A minibinder against the dehydratase FabZ

A methionine on a helix of FabZ, the 3-hydroxyacyl-[acyl-carrier-protein] dehydratase of Gammaproteobacteria, lay beneath the β-sheet of a 63-residue minibinder. Changes to that binder were tried in turn, each on the best design so far, called the incumbent. All structures and all shifts in binding described here came from computation, not experiment.

Target sequence: MIEHTEILPILPQRYPFLLVDRVLEVVPGEYCVAVKNITANEPQFTGHFPGNPIFPGMMLLEAMAQTAGVLAVKTRSEGLRERTAAVFVGVDNVRFRRPAIPGDQIIMRAELVTTKRNIWKFRCEAKIDGVLAAEAEILLTEKNL

Starting binder: SEKLELLDPFRYAEDVYIFIFRDDKGRIITVLYDKYLKRLIIMVVKREGGDYVANVRIIYLNN

Modelled complex:
């Protein structure tokens, strides 16, 4: 388990766009399981949508990509290098199956499919109460910031 | 030649903006501008078979 403060040196994103609250399990080279808790007072709900808060699909996709980013960093035994991050460069087969709302806990799972040079491909999914809410194939690259 | 209707622009954070559009075919288009990482993420969502399917494009900016 990786507590939130231990995620800060792993991912480049910061409040409020750092969307991984906690890592439940990471198996380098295989998979990472992480958590995003959705609360009523998050800034995106001022506009998405007034009177009807729904966690944006794009942010759910970003949360899965950040989970894959944790896996990428943990799989690379060098750890965090000078201003290097795993960043989002492609997405395929994106499907949203149910809305995520305040009070939901999203469990994200990123599974490493393949890596070639600096390109990483993951199969990612997000579940709420054990039910699939979203899925995507995500491509990350290692990039100096 | 598609017509876009802006639904609700908002500033998510100091360096992150989100714009939501609906086109004349009823698709929802979300554009996320991330000033920190200097990128745009463009997601087009449409309904297929009871689910929502999305196409996503990511553009990194050099300015």
């Amino acid at each position: 388990m990786i507590e939130h403060t231990e995620i800060l040196p792993i991912l480049p994103q910061r409040y409020p766009f750092l969307l991984v609250d906690r890592v439940l399990e990471v198996v380098p080279g295989e998979y990472c399981v992480a958590v995003k808790n959705i609360t009523a007072n998050e800034p995106q709900f001022t506009g998405h949508f007034p009177g009807n808060p729904i966690f944006p699909g794009m942010m759910l996709l970003e949360a899965m990509a950040q989970t894959a980013g944790v896996l990428a960093v943990k799989t690379r035994s060098e750890g965090l290098r000078e201003r290097t991050a795993a960043v989002f460069v492609g997405v395929d087969n994106v499907r949203f199956r149910r809305p995520a709302i305040p009070g939901d806990q999203i469990i994200m799972r990123a599974e490493l499919v393949t890596t070639k040079r600096n390109i990483w491909k993951f199969r990612c999914e997000a579940k709420i109460d054990g039910v699939l809410a979203a899925e995507a194939e995500i491509l990350l690259t290692e990039k100096n910031l | 030649s598609e017509k876009l209707e802006l639904l609700d622009p908002f500033r998510y954070a100091e360096d992150v903006y989100i714009f939501i559009f609906r086109d004349d075919k009823g698709r929802i288009i979300t554009v996320l501008y991330d000033k920190y990482l200097k990128r745009l993420i463009i997601m087009v969502v449409k309904r297929e078979g009871g689910d929502y399917v999305a196409n996503v494009r990511i553009i990194y900016l050099n300015n």

The methionine, target M58, met the binder's third and fourth strands. The binder's first strand lay against target P16, F17 and the helical stretch from P43 to G47. Its fifth ran along the target strand from F88 to V91 and paired with the loop backbone at V94 and F96.

The first mutant, I41S in the fourth strand, gave a predicted gain. Serine still touched target M58, as isoleucine had. Elsewhere, binder I18 reached target M59 and binder R39 reached target F88, while binder V56 left target L61. The smaller side chain may have let the sheet settle differently over the methionine. This mutant became the incumbent.

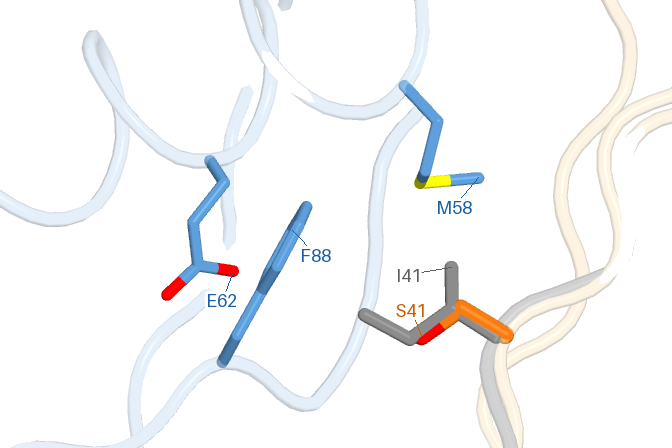
I41S beside target M58, E62 and F88, with the old side chain in gray, the new one in orange and target residues in blue. These views use one predicted model apiece and draw its polar contacts as dashes; the text counts only contacts that most of the models share.

With R39H+N63S, predicted affinity decreased. Binder R39, in the fourth strand, had formed a salt bridge with target E62 and leaned on F88, whereas the binder's terminal N63 had no lasting contact. The mutant could not be placed reliably. Histidine is shorter than arginine and mostly uncharged, so a lost salt bridge was a plausible cause, although the two changes were not separated.

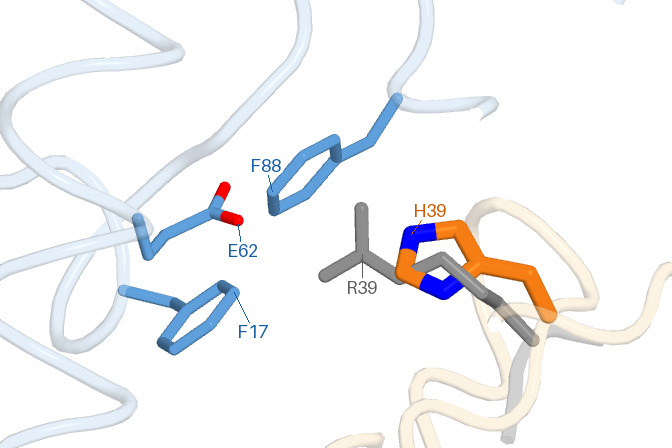
R39H with target F17, E62 and F88.

F10Q, in the first strand, left predicted affinity about the same. Phenylalanine had rested on target Q44 and G47. Glutamine stayed against G47 and formed hydrogen bonds to target T46 and the backbone of P43, while binder E48 gained a salt bridge with target R95. The polar contacts apparently did no more than compensate for the ring, and F10 stayed.

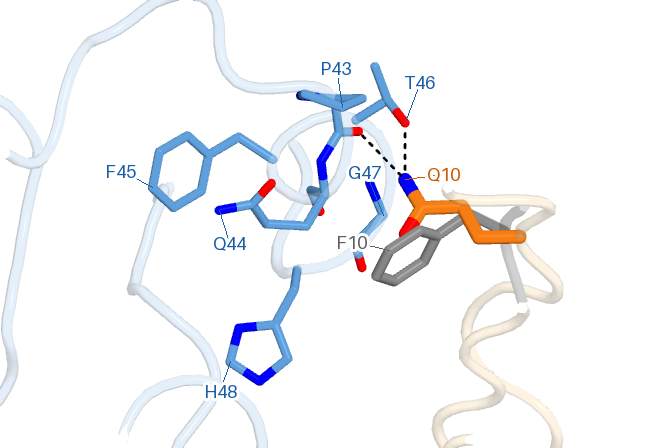
F10Q with target residues P43 through H48.

A54K, in the fifth strand, caused a large predicted loss. Alanine had sat against target V94 and shared a backbone hydrogen bond with it, and no dependable model of the lysine complex emerged. Where two backbones approach so closely, there was probably little room for a long, charged side chain.

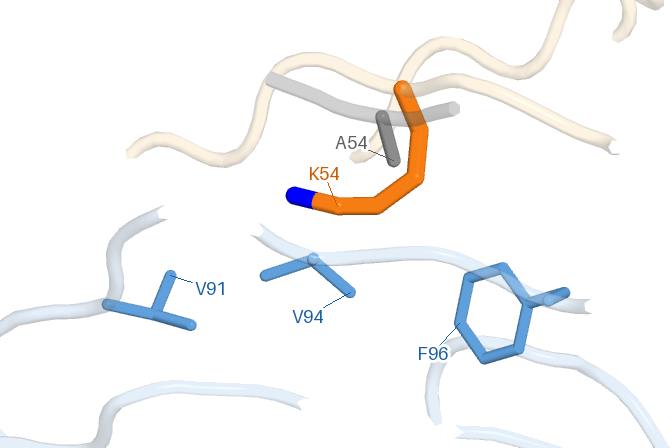
A54K with target V91, V94 and F96.

Predicted affinity fell with F10H+R39Y. The changes replaced both the phenyl ring that lay on target Q44 and G47 and the arginine that paired with target E62. The mutant's placement was too uncertain to show new contacts. Since tyrosine cannot supply a positive charge, the result was consistent with a need for binder R39, but the histidine may have contributed.

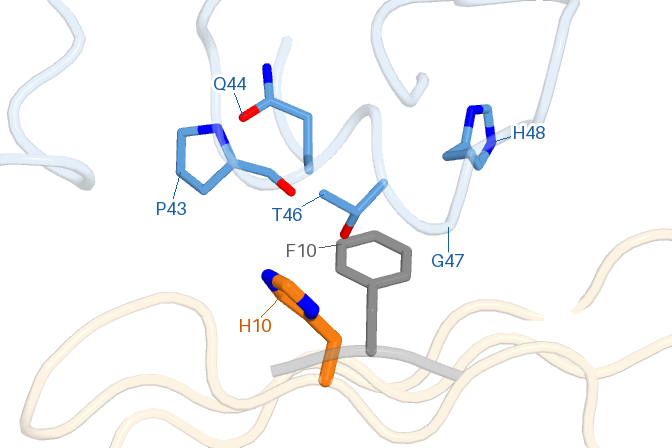
F10H with target P43, Q44, T46, G47 and H48.

D34F+L37M made no appreciable difference to predicted binding. In the binder's third strand, D34 had only grazed target F17, and phenylalanine made fuller contact with it. In the adjoining loop, methionine lost the faint contact of binder L37 with target L145. Binder E48 gained a salt bridge with target R95, but binder V16, I18 and R39 drew away from target F17, M59 and F88, respectively. These effects may have cancelled, and neither change was kept.

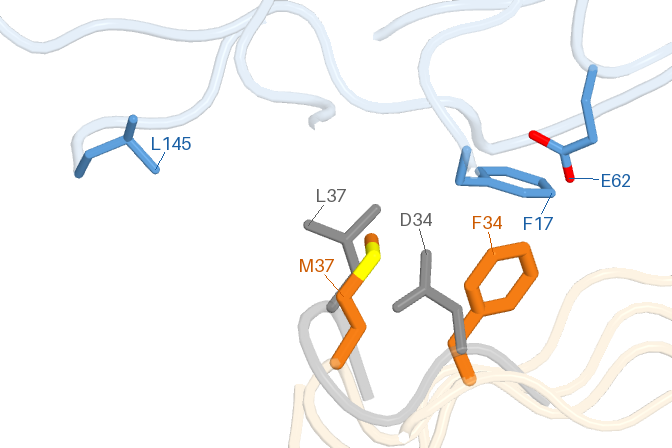
D34F+L37M with target F17, E62 and L145.

V16I+I58F increased predicted affinity. In the second strand, isoleucine lay on target F17 as valine had. In the fifth, binder I58 had touched target F88 and V89, whereas phenylalanine spread over F88, G90 and V91. Glycine leaves a strand's backbone exposed, offering a surface that can suit a flat ring. Binder M43, D51 and A54 added contacts with target L61, R97 and F96, respectively, while binder I18 and Y60 lost some packing. Neither change could be credited alone, and both entered the incumbent.

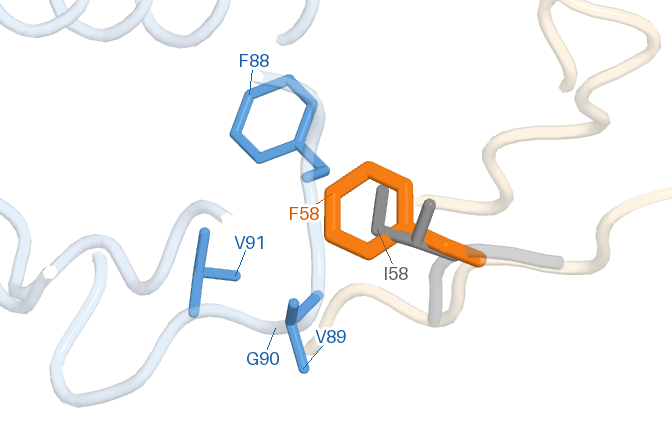
I58F with target F88, V89, G90 and V91.

On this incumbent, F10Q produced a predicted loss. The ring's packing on target Q44 and G47 gave way to hydrogen bonds with target T46 and the backbone of G47, without the earlier bond to P43. In this arrangement the amide seemed a poor exchange for the ring.

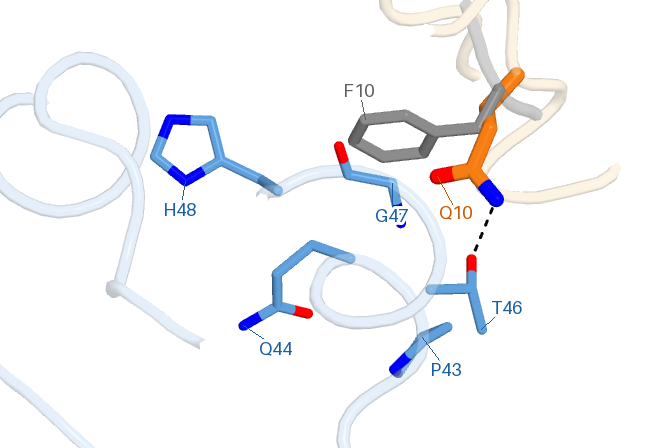
F10Q with target P43, Q44, T46, G47 and H48.

F10N+Y12F, both in the first strand, lowered predicted affinity. Asparagine traded the packing of binder F10 for a hydrogen bond to the backbone of target Q44. Binder F12 kept tyrosine's contacts with target P16, F17, P43, Q44 and M59, but lacked the hydroxyl that had bonded to the P16 backbone. Binder I18 regained target M59. Either the missing ring or the missing hydroxyl could have accounted for the decrease.

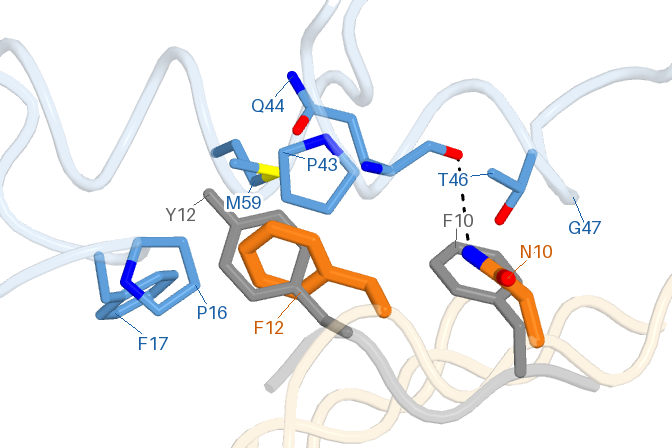
F10N+Y12F with target P16, F17, P43, Q44, T46, G47 and M59.

Predicted affinity was essentially unchanged by R57K. Neither side chain held a contact with the target from this fifth-strand position. Neighbours in a strand point to opposite faces, so a residue between the engaged binder V56 and F58 probably faced away. Binder T30 picked up target M58, but the change was not retained.

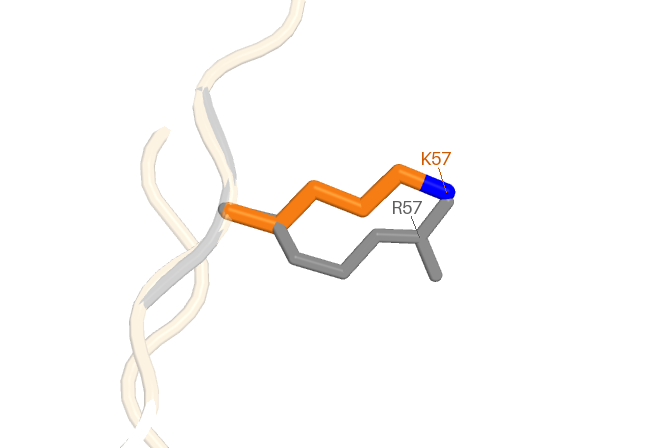
R57K, with no target residue near enough to be drawn.

K35R, in a binder loop, was neutral for predicted binding. It preserved the positive charge at a position that made no stable contact before or after. Although the neighbouring binder Y36 came to rest on target L145, the incumbent stood.

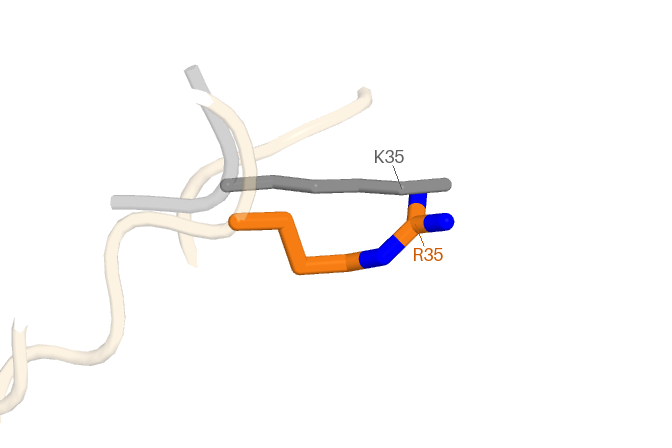
K35R, with no target residue within drawing range.

I20N, in the second strand, brought a predicted loss. Isoleucine had pressed against target H48, while asparagine only brushed G47, H48 and F49. An amide is costly to remove from water unless it finds hydrogen-bond partners, and this aromatic patch appeared to prefer a hydrocarbon side chain.

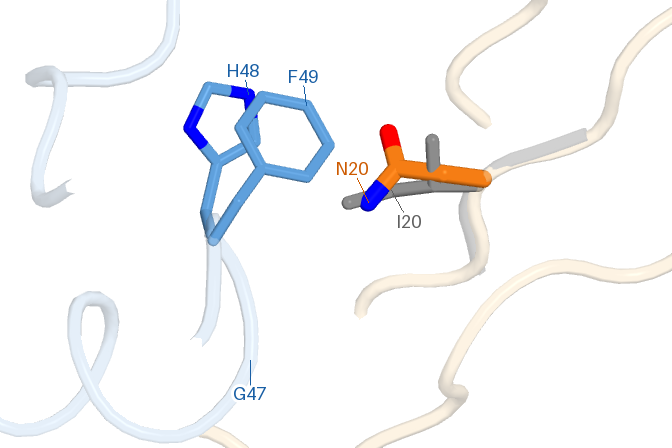
I20N with target G47, H48 and F49.

Predicted affinity increased with P9A, in the first strand. Neither residue engaged the target steadily, and the only contact to change was a lost one, between binder R39 and target F88, so the contacts did not explain the gain. Proline restricts the backbone and lacks an amide hydrogen, and its removal may have relaxed the strand. The change was carried forward.

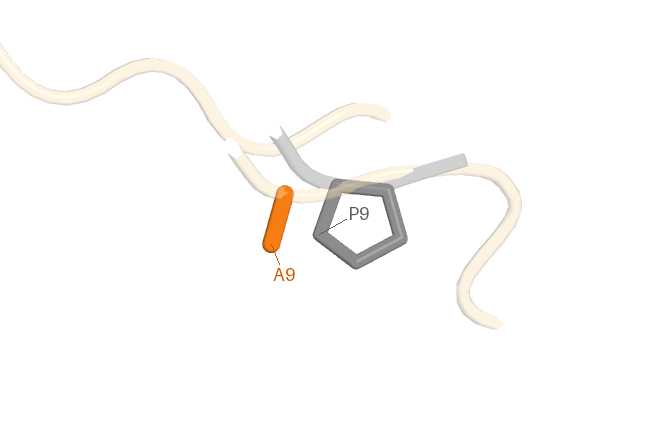
P9A, with no target residue close enough to appear.

V53P, in the fifth strand, led to a large decrease in predicted affinity. Both side chains merely skimmed target V94 and R95, but the position lay between binder Y52 and A54, which paired with the target backbone. Binder F10, D51 and F58 lost packing against target G47, R95 and V91, respectively, and new contacts from binder R39 and E48 did not compensate. Proline probably distorted the strand and shifted the binder.

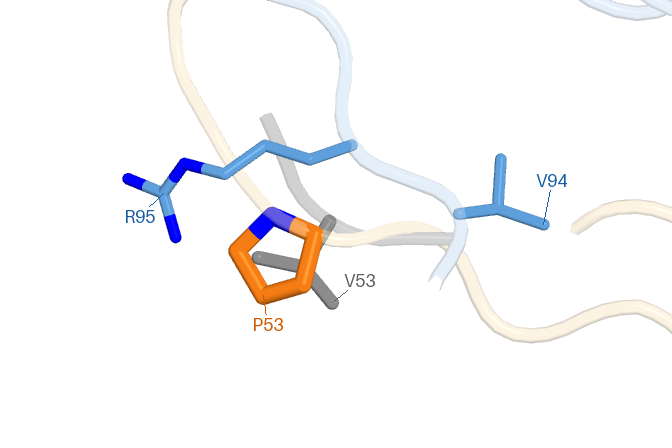
V53P with target V94 and R95.

The loop change L37F gave neither a predicted gain nor a loss. Leucine had touched target V87, and phenylalanine extended to A85 and L145 as well. Extra contact at this edge of the site seemed to be worth little, and leucine remained.

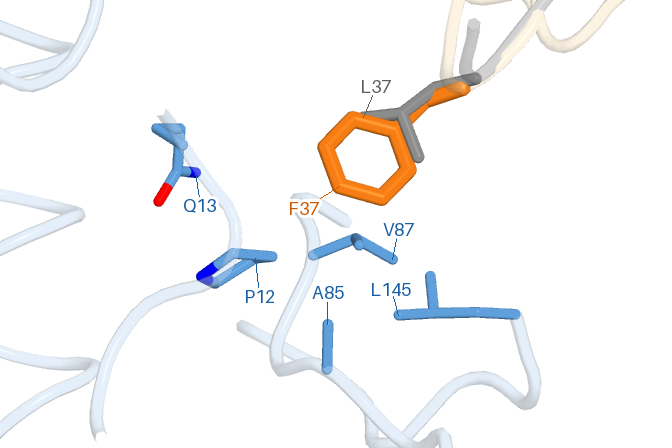
L37F with target P12, Q13, A85, V87 and L145.

With Y60V, predicted affinity fell sharply. From the fifth strand, tyrosine had formed a hydrogen bond to the backbone of target F88, whereas valine, short and without a hydroxyl, made no persistent contact. Binder R39 bonded to that backbone instead and binder F58 reached target V89, but binder F10 and V56 left target G47 and L61, respectively. The tyrosine probably anchored this end of the strand.

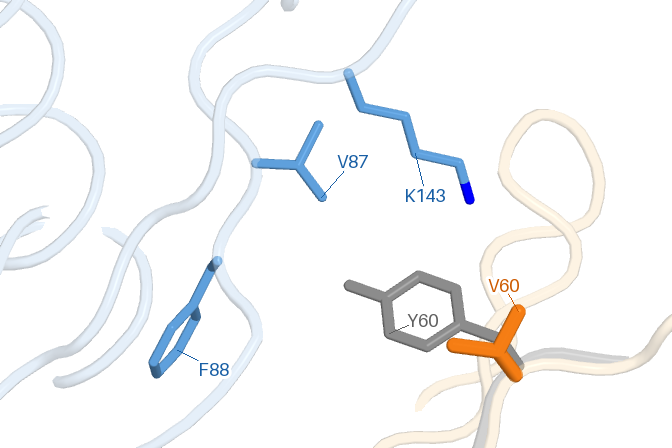
Y60V with target V87, F88 and K143.

F10Q, made on the incumbent carrying P9A, yielded a predicted gain and was kept. Hydrogen bonds to target T46 and the backbone of P43 replaced the ring's contacts with Q44 and G47, and binder I28 met target F49. The same bonds had formed when F10Q was neutral, so they alone did not explain the gain. Only P9A distinguished this background from the one in which F10Q lost, suggesting that the neighbouring alanine let the strand present glutamine more favorably.

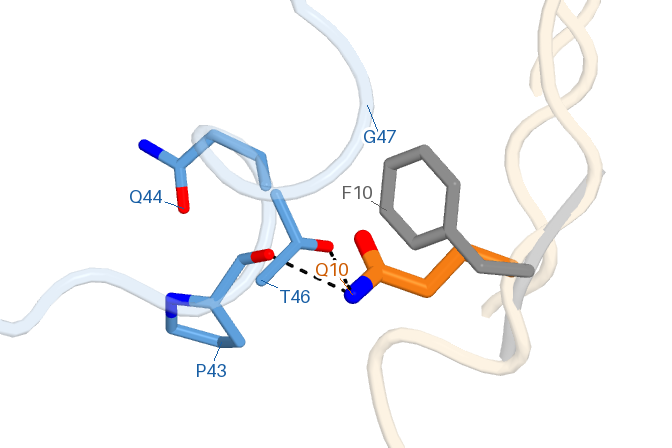
F10Q with target P43, Q44, T46 and G47.

The best design overall was P9A+F10Q+V16I+I41S+I58F, which had a confidently modelled interface and a large predicted gain over the starting binder.

Final binder: SEKLELLDAQRYAEDIYIFIFRDDKGRIITVLYDKYLKRLSIMVVKREGGDYVANVRFIYLNN

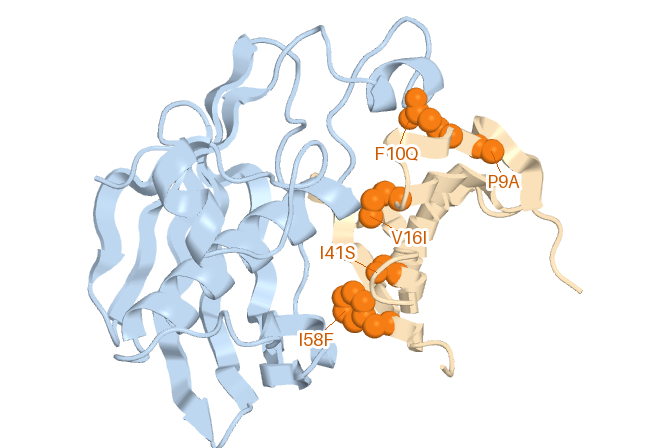
The final complex, with the target in pale blue, the binder in pale orange and side chains that differ from the start as orange spheres.

The predictions favored a binder whose fifth strand paired undisturbed with target V94 and F96, with a small residue at binder position 54 and a tyrosine at 60 reaching the backbone of target F88. They favored a hydrophobic side chain at 20 against target H48, a small serine at 41 over target M58, and, as a pair, isoleucine at 16 and phenylalanine at 58. Binder R39 opposite target E62 and binder Y12 beside target P16 also appeared worth keeping, although neither was changed alone. Glutamine at binder position 10 was preferred only once alanine occupied position 9.

The changes to avoid were those with the largest predicted losses, all in the binder's fifth strand: proline at 53, lysine at 54 and valine at 60. Asparagine at 20 was also unfavorable, while conservative changes away from the interface and added bulk at its edge offered no predicted benefit.